The target was Parkinson disease protein 7 homolog (DJ-1).

Target sequence: MASKRALVILAKGAEEMETVIPVDVMRRAGIKVTVAGLAGKDPVQCSRDVMICPDTSLEDAKTQGPYDVVVLPGGNLGAQNLSESPMVKEILKEQESRKGLIAAICAGPTALLAHEVGFGCKVTTHPLAKDKMMNGSHYSYSESRVEKDGLILTSRGPGTSFEFALAIVEALVGKDMANQVKAPLVLKD

Starting minibinder: QSKREKYKEIGKKIYEKHKDIISEDKAEDFLKIGIYIFEMQLKKKERGEKVKSKEELEEKYILMVLFSVNVSPEEREIAKELFKALYEVYKQ

All structures and outcomes here were computed, with each verdict resting on how a predicted interface scored and none on a laboratory measurement.

## Design 1: F67M and V69F

The binder mutations F67M and V69F were predicted to impair binding severely. In the starting design, F67 on helix 3 lay against the target's N76, C106, H126 and L128 and made a backbone hydrogen bond to R48. V69, in the following loop, only grazed target S47, R48 and L77. The mutant could not be placed reliably on the target, and neither mutation could be blamed alone.

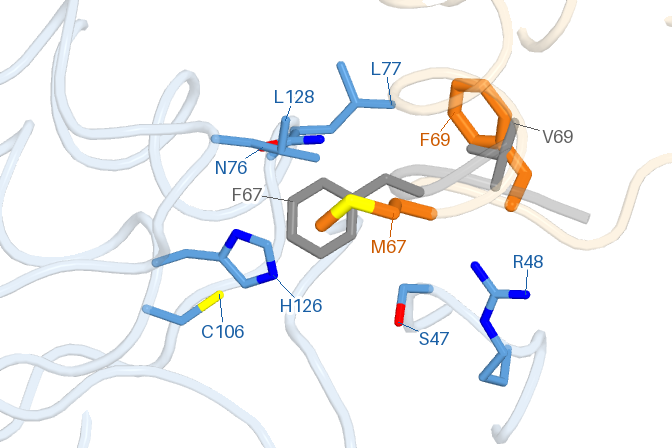
F67M and V69F, with old side chains in gray, new ones in orange, and target residues including R48, L77 and H126 in blue. In every panel, a dashed line is a polar contact in that particular model; only those that persist from model to model count as bonds in the text.

## Design 2: R47S

R47S, on binder helix 2, was predicted to be neutral, so the starting design remained the incumbent. Serine gave up the arginine's hydrogen bond to target N135 and found no lasting partner. Binder K60 also lost its salt bridge to target D131, and binder M64 its contact with target L128. The contacts did not explain why these losses cost so little.

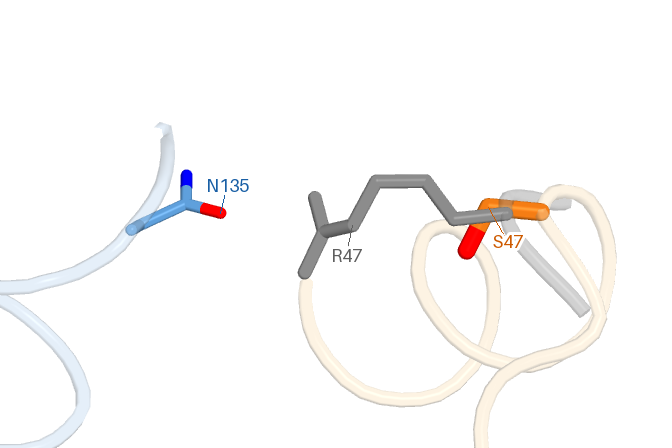
R47S beside target N135.

## Design 3: K60R and F67Q

With K60R and F67Q, the design was predicted to bind about as well as the incumbent and was not kept. R60 preserved the salt bridge to target D131 and also touched L128. Q67 retained the backbone bond to target R48 and exchanged the ring's packing for a hydrogen bond to H126. Binder K32 lost its salt bridge to target E84, and binder M64 its contact with L128. The ring therefore looked replaceable, although R60 may have compensated for its loss.

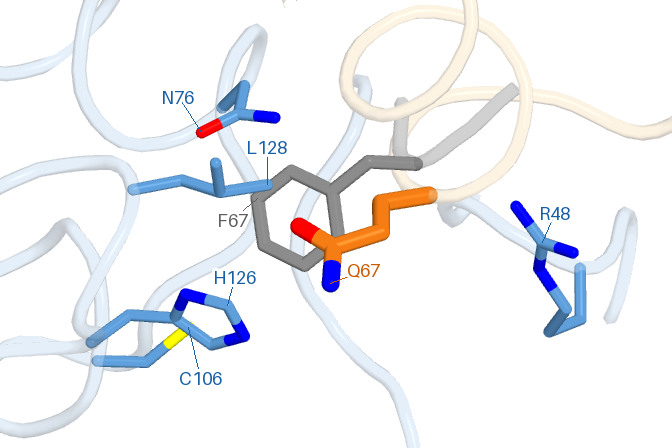
F67Q among target R48, N76, C106, H126 and L128.

## Design 4: V69H

V69H was predicted to be strongly deleterious. The valine had made only glancing contact with the target, yet histidine left no dependable model of the complex. Together with design 1, this suggested that a rigid ring fitted poorly in the space beside target S47, R48 and L77.

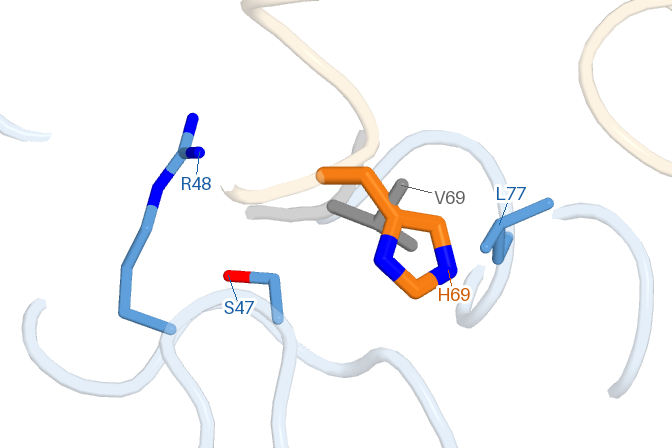
V69H near target S47, R48 and L77.

## Design 5: L66Q and V69M

The pair L66Q and V69M was predicted to improve binding, and this design became the incumbent. Q66 made the same backbone hydrogen bond to target R48 as the leucine had. M69 added its own backbone bond to R48 and settled against target L77. A flexible, unbranched side chain may have fitted where rings could not. The new contacts pointed to V69M, but neither mutation was tested alone.

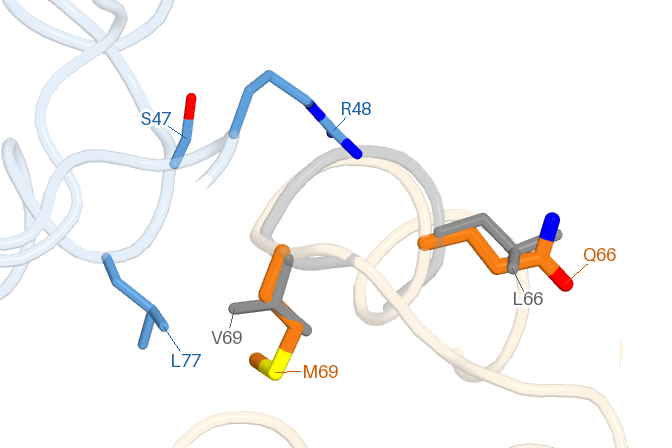
V69M and L66Q with target S47, R48 and L77.

## Design 6: K32Q and S68L

Adding K32Q and S68L gave a design far inferior by the score. In the incumbent, K32 touched target Q80, hydrogen-bonded to N81 and formed a salt bridge with E84, while S68 hydrogen-bonded to target N76 and rested on L77. No trustworthy bound arrangement emerged for the mutant. Leucine lacks serine's hydroxyl and may have crowded the site, though its effect could not be separated from that of K32Q.

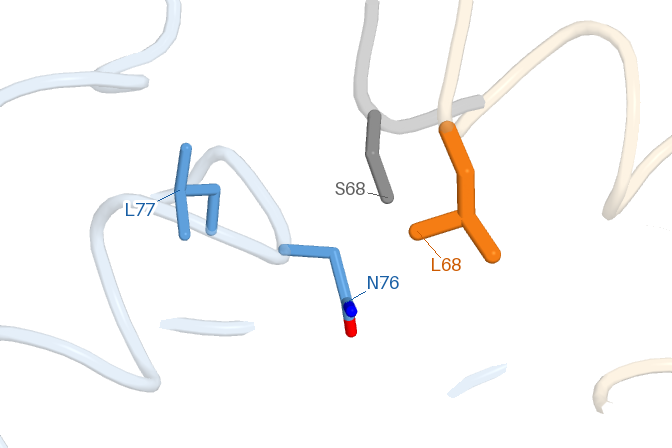
S68L next to target N76 and L77.

## Design 7: K32R and I33K

K32R with I33K was expected to hurt greatly, and the binder's position on the target became uncertain. Arginine preserved the positive charge at position 32, whereas lysine put a charge where I33 had covered target L77. The cost of burying that charge against a leucine was a plausible cause, though the paired change left it unproven.

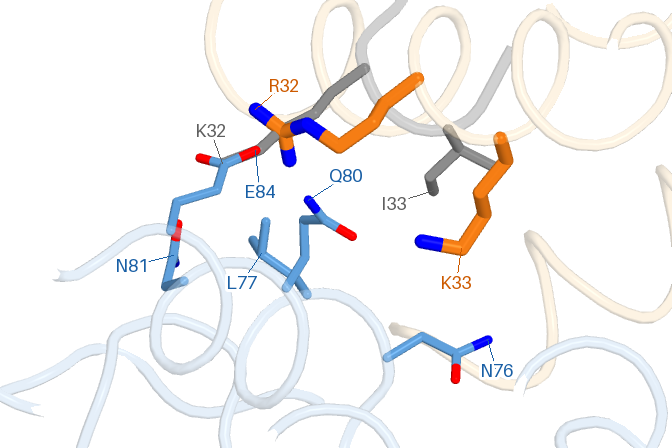
K32R and I33K facing target N76, L77, Q80, N81 and E84.

## Design 8: M40V and F67E

The design carrying M40V and F67E was predicted to bind better and replaced the incumbent. On helix 2, M40 had leaned on target N135, whereas the shorter V40 met D131 and K132. E67 kept the backbone bond to target R48 but none of the phenylalanine's packing. The gain could have come from a closer fit of helix 2, from a polar side chain suiting position 67, or from both.

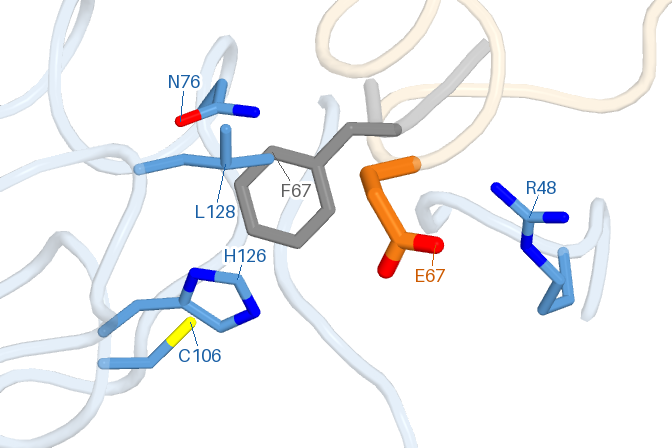
F67E amid target R48, N76, C106, H126 and L128.

## Design 9: E67Y

E67Y was predicted to impair binding and was dropped. Tyrosine kept the backbone bond to target R48 and restored ring contacts with C106, H126 and L128, while binder M69 regained contact with target L77. These added contacts did not account for the decline. Glutamate's charge may have suited the neighborhood of target R48, although no salt bridge was seen.

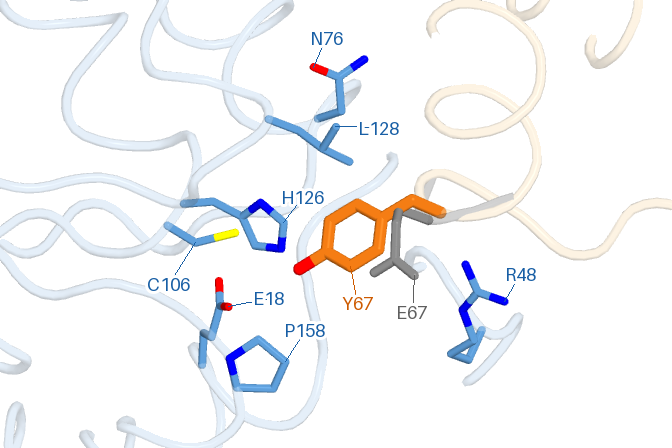
E67Y with surrounding target residues, including R48, C106, H126 and L128.

## Design 10: K44I

K44I left predicted binding essentially unchanged and was not adopted. This helix 2 lysine had only brushed target D131 and N135, and isoleucine made no consistent contact. The position appeared to contribute little in this incumbent.

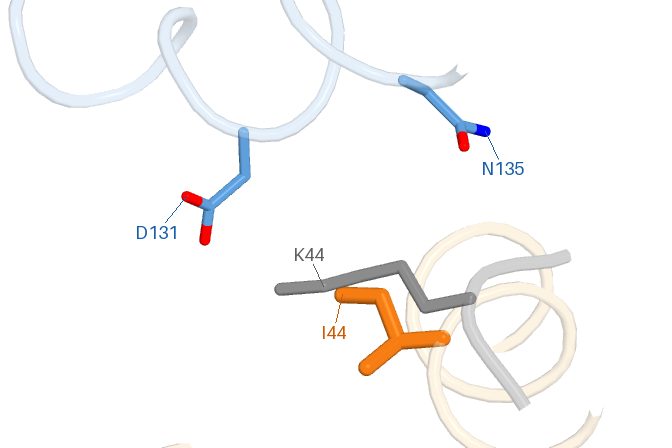
K44I near target D131 and N135.

## Design 11: K52L

The loop mutation K52L was expected neither to help nor to hurt, and the incumbent stood. Leucine removed a salt bridge to target D131 and put nothing in its place. Surface salt bridges often yield little net energy because water solvates the separated charges well, which may have been the case here.

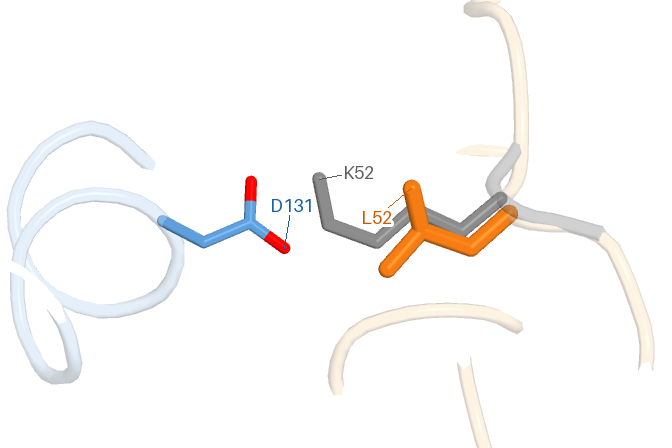
K52L beside target D131.

## Design 12: M64A

With M64A, the design was predicted to bind much worse. M64 had reached from helix 3 to target N76 and L128, whereas alanine scarcely reached N76. Binder I33 also came away from target L77, and binder V40 from target D131 and K132. New hydrogen bonds from binder K32 and S68 to target Q80 and L77, respectively, did not compensate. The methionine's bulk seemed to help seat both helices.

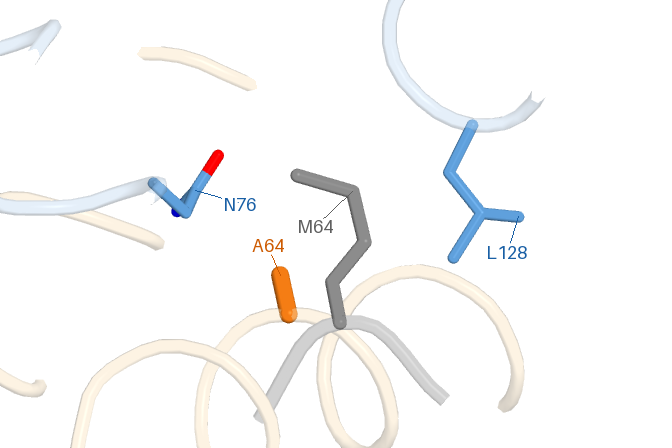
M64A with target N76 and L128.

## Design 13: K32T

K32T was predicted to be beneficial and was carried forward. In the incumbent, K32 touched target L77 and hydrogen-bonded to N81. Threonine kept only the L77 contact, and binder D29 lost its salt bridge to target K12. The contacts alone did not explain the gain, though a short, branched side chain may have covered the leucine at less cost than a long, charged one.

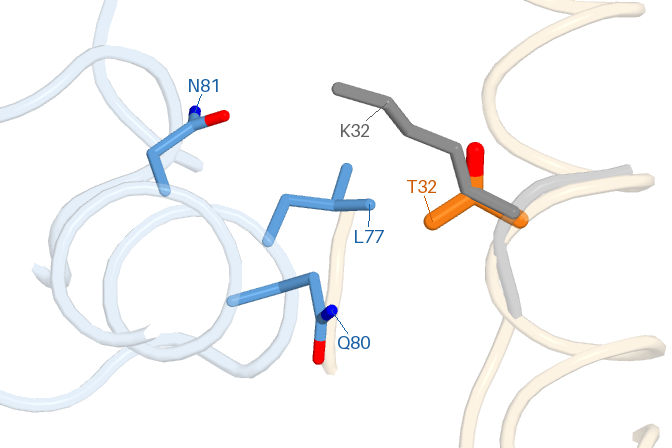
K32T alongside target L77, Q80 and N81.

## Design 14: Y36I

Y36I was superior by the score and gave a new incumbent. Tyrosine had rested on target K132, and isoleucine held that contact while adding Q80. A compact hydrophobic group probably fitted better against the aliphatic stems of these polar residues. The gain came even though binder K43 lost contact with target N135 and binder N70 lost its hydrogen bond to the backbone of target R48.

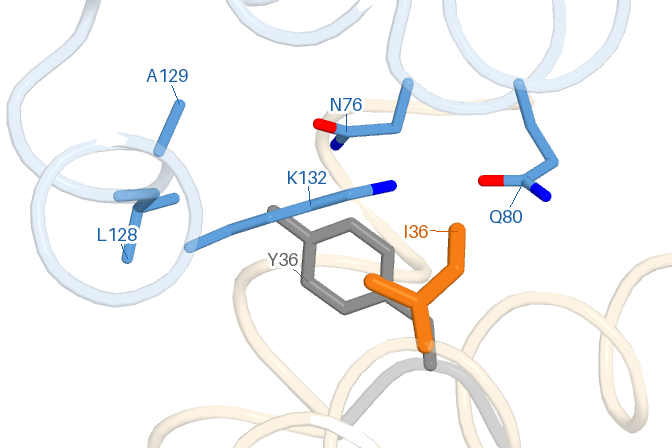
Y36I among target N76, Q80, L128, A129 and K132.

## Design 15: T32M and S68Q

Together, T32M and S68Q were predicted to be highly deleterious. M32 touched target Q80 as well as L77, and Q68 formed hydrogen bonds to the backbone of target G13, N76 and L77, plus a backbone bond to R48. However, binder M69 lost its backbone bond to target R48, and binder N70 its bond to target D49. The longer side chain at 68 may have displaced the adjoining loop, but T32M could also have contributed.

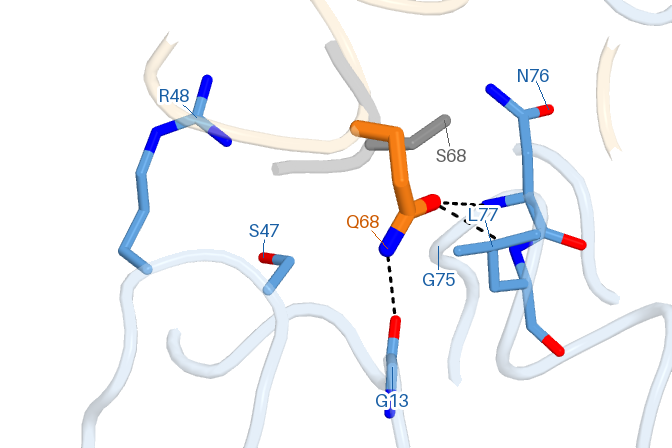
S68Q with nearby target residues, including G13, R48, N76 and L77.

## The final design and what the target favored

The best design overall was design 14, which carried K32T, Y36I, M40V, L66Q, F67E and V69M and was predicted to bind far better than the start.

Final sequence: QSKREKYKEIGKKIYEKHKDIISEDKAEDFLTIGIIIFEVQLKKKERGEKVKSKEELEEKYILMVQESMNVSPEEREIAKELFKALYEVYKQ

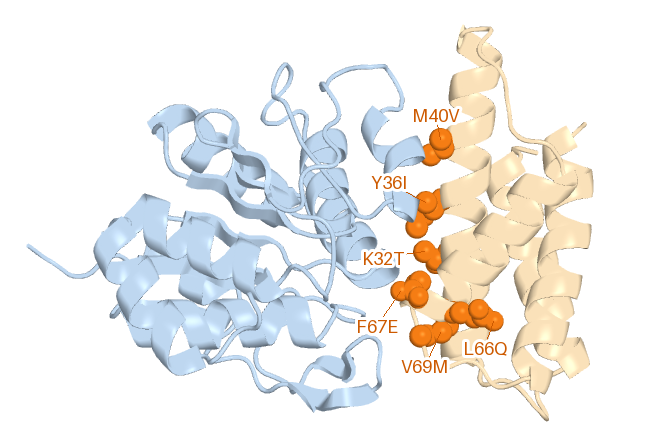
The final complex, with the target in pale blue, the binder in pale orange and side chains that differ from the start as orange spheres.

The predictions favored a binder that held the target's R48 and D49 loop through hydrogen bonds and covered its L77 and L128 with nonpolar groups. On helix 3 and the following loop, binder positions 66, 67 and 69 made backbone bonds to target R48, while binder N70 bonded to both R48 and D49. Position 64 favored the hydrophobic reach of methionine, which joined binder L63 against target L128. Position 67 preferred glutamate to tyrosine. The best designs kept a small serine at 68, bonded to target N76, and a flexible methionine at 69, although the evidence for both came from paired mutations.

On helix 2, the predictions favored compact, branched side chains: T32 and I33 against target L77, I36 against target Q80 and K132, and V40, never tested alone, against target K132 and N135. Binder K44, R47 and K52, near target D131 and N135, could each be replaced with little predicted effect. Position 60 paired with target D131 as either lysine or arginine, but was never tried without its charge.

The clearest things to avoid were a ring at binder position 69 and truncation of M64. Larger side chains at 68 and a charge at 33 also appeared unfavorable, though only in double mutants. Extra contacts were no guarantee of better predicted binding, particularly when the loop's hydrogen bonds to target R48 and D49 were lost in exchange.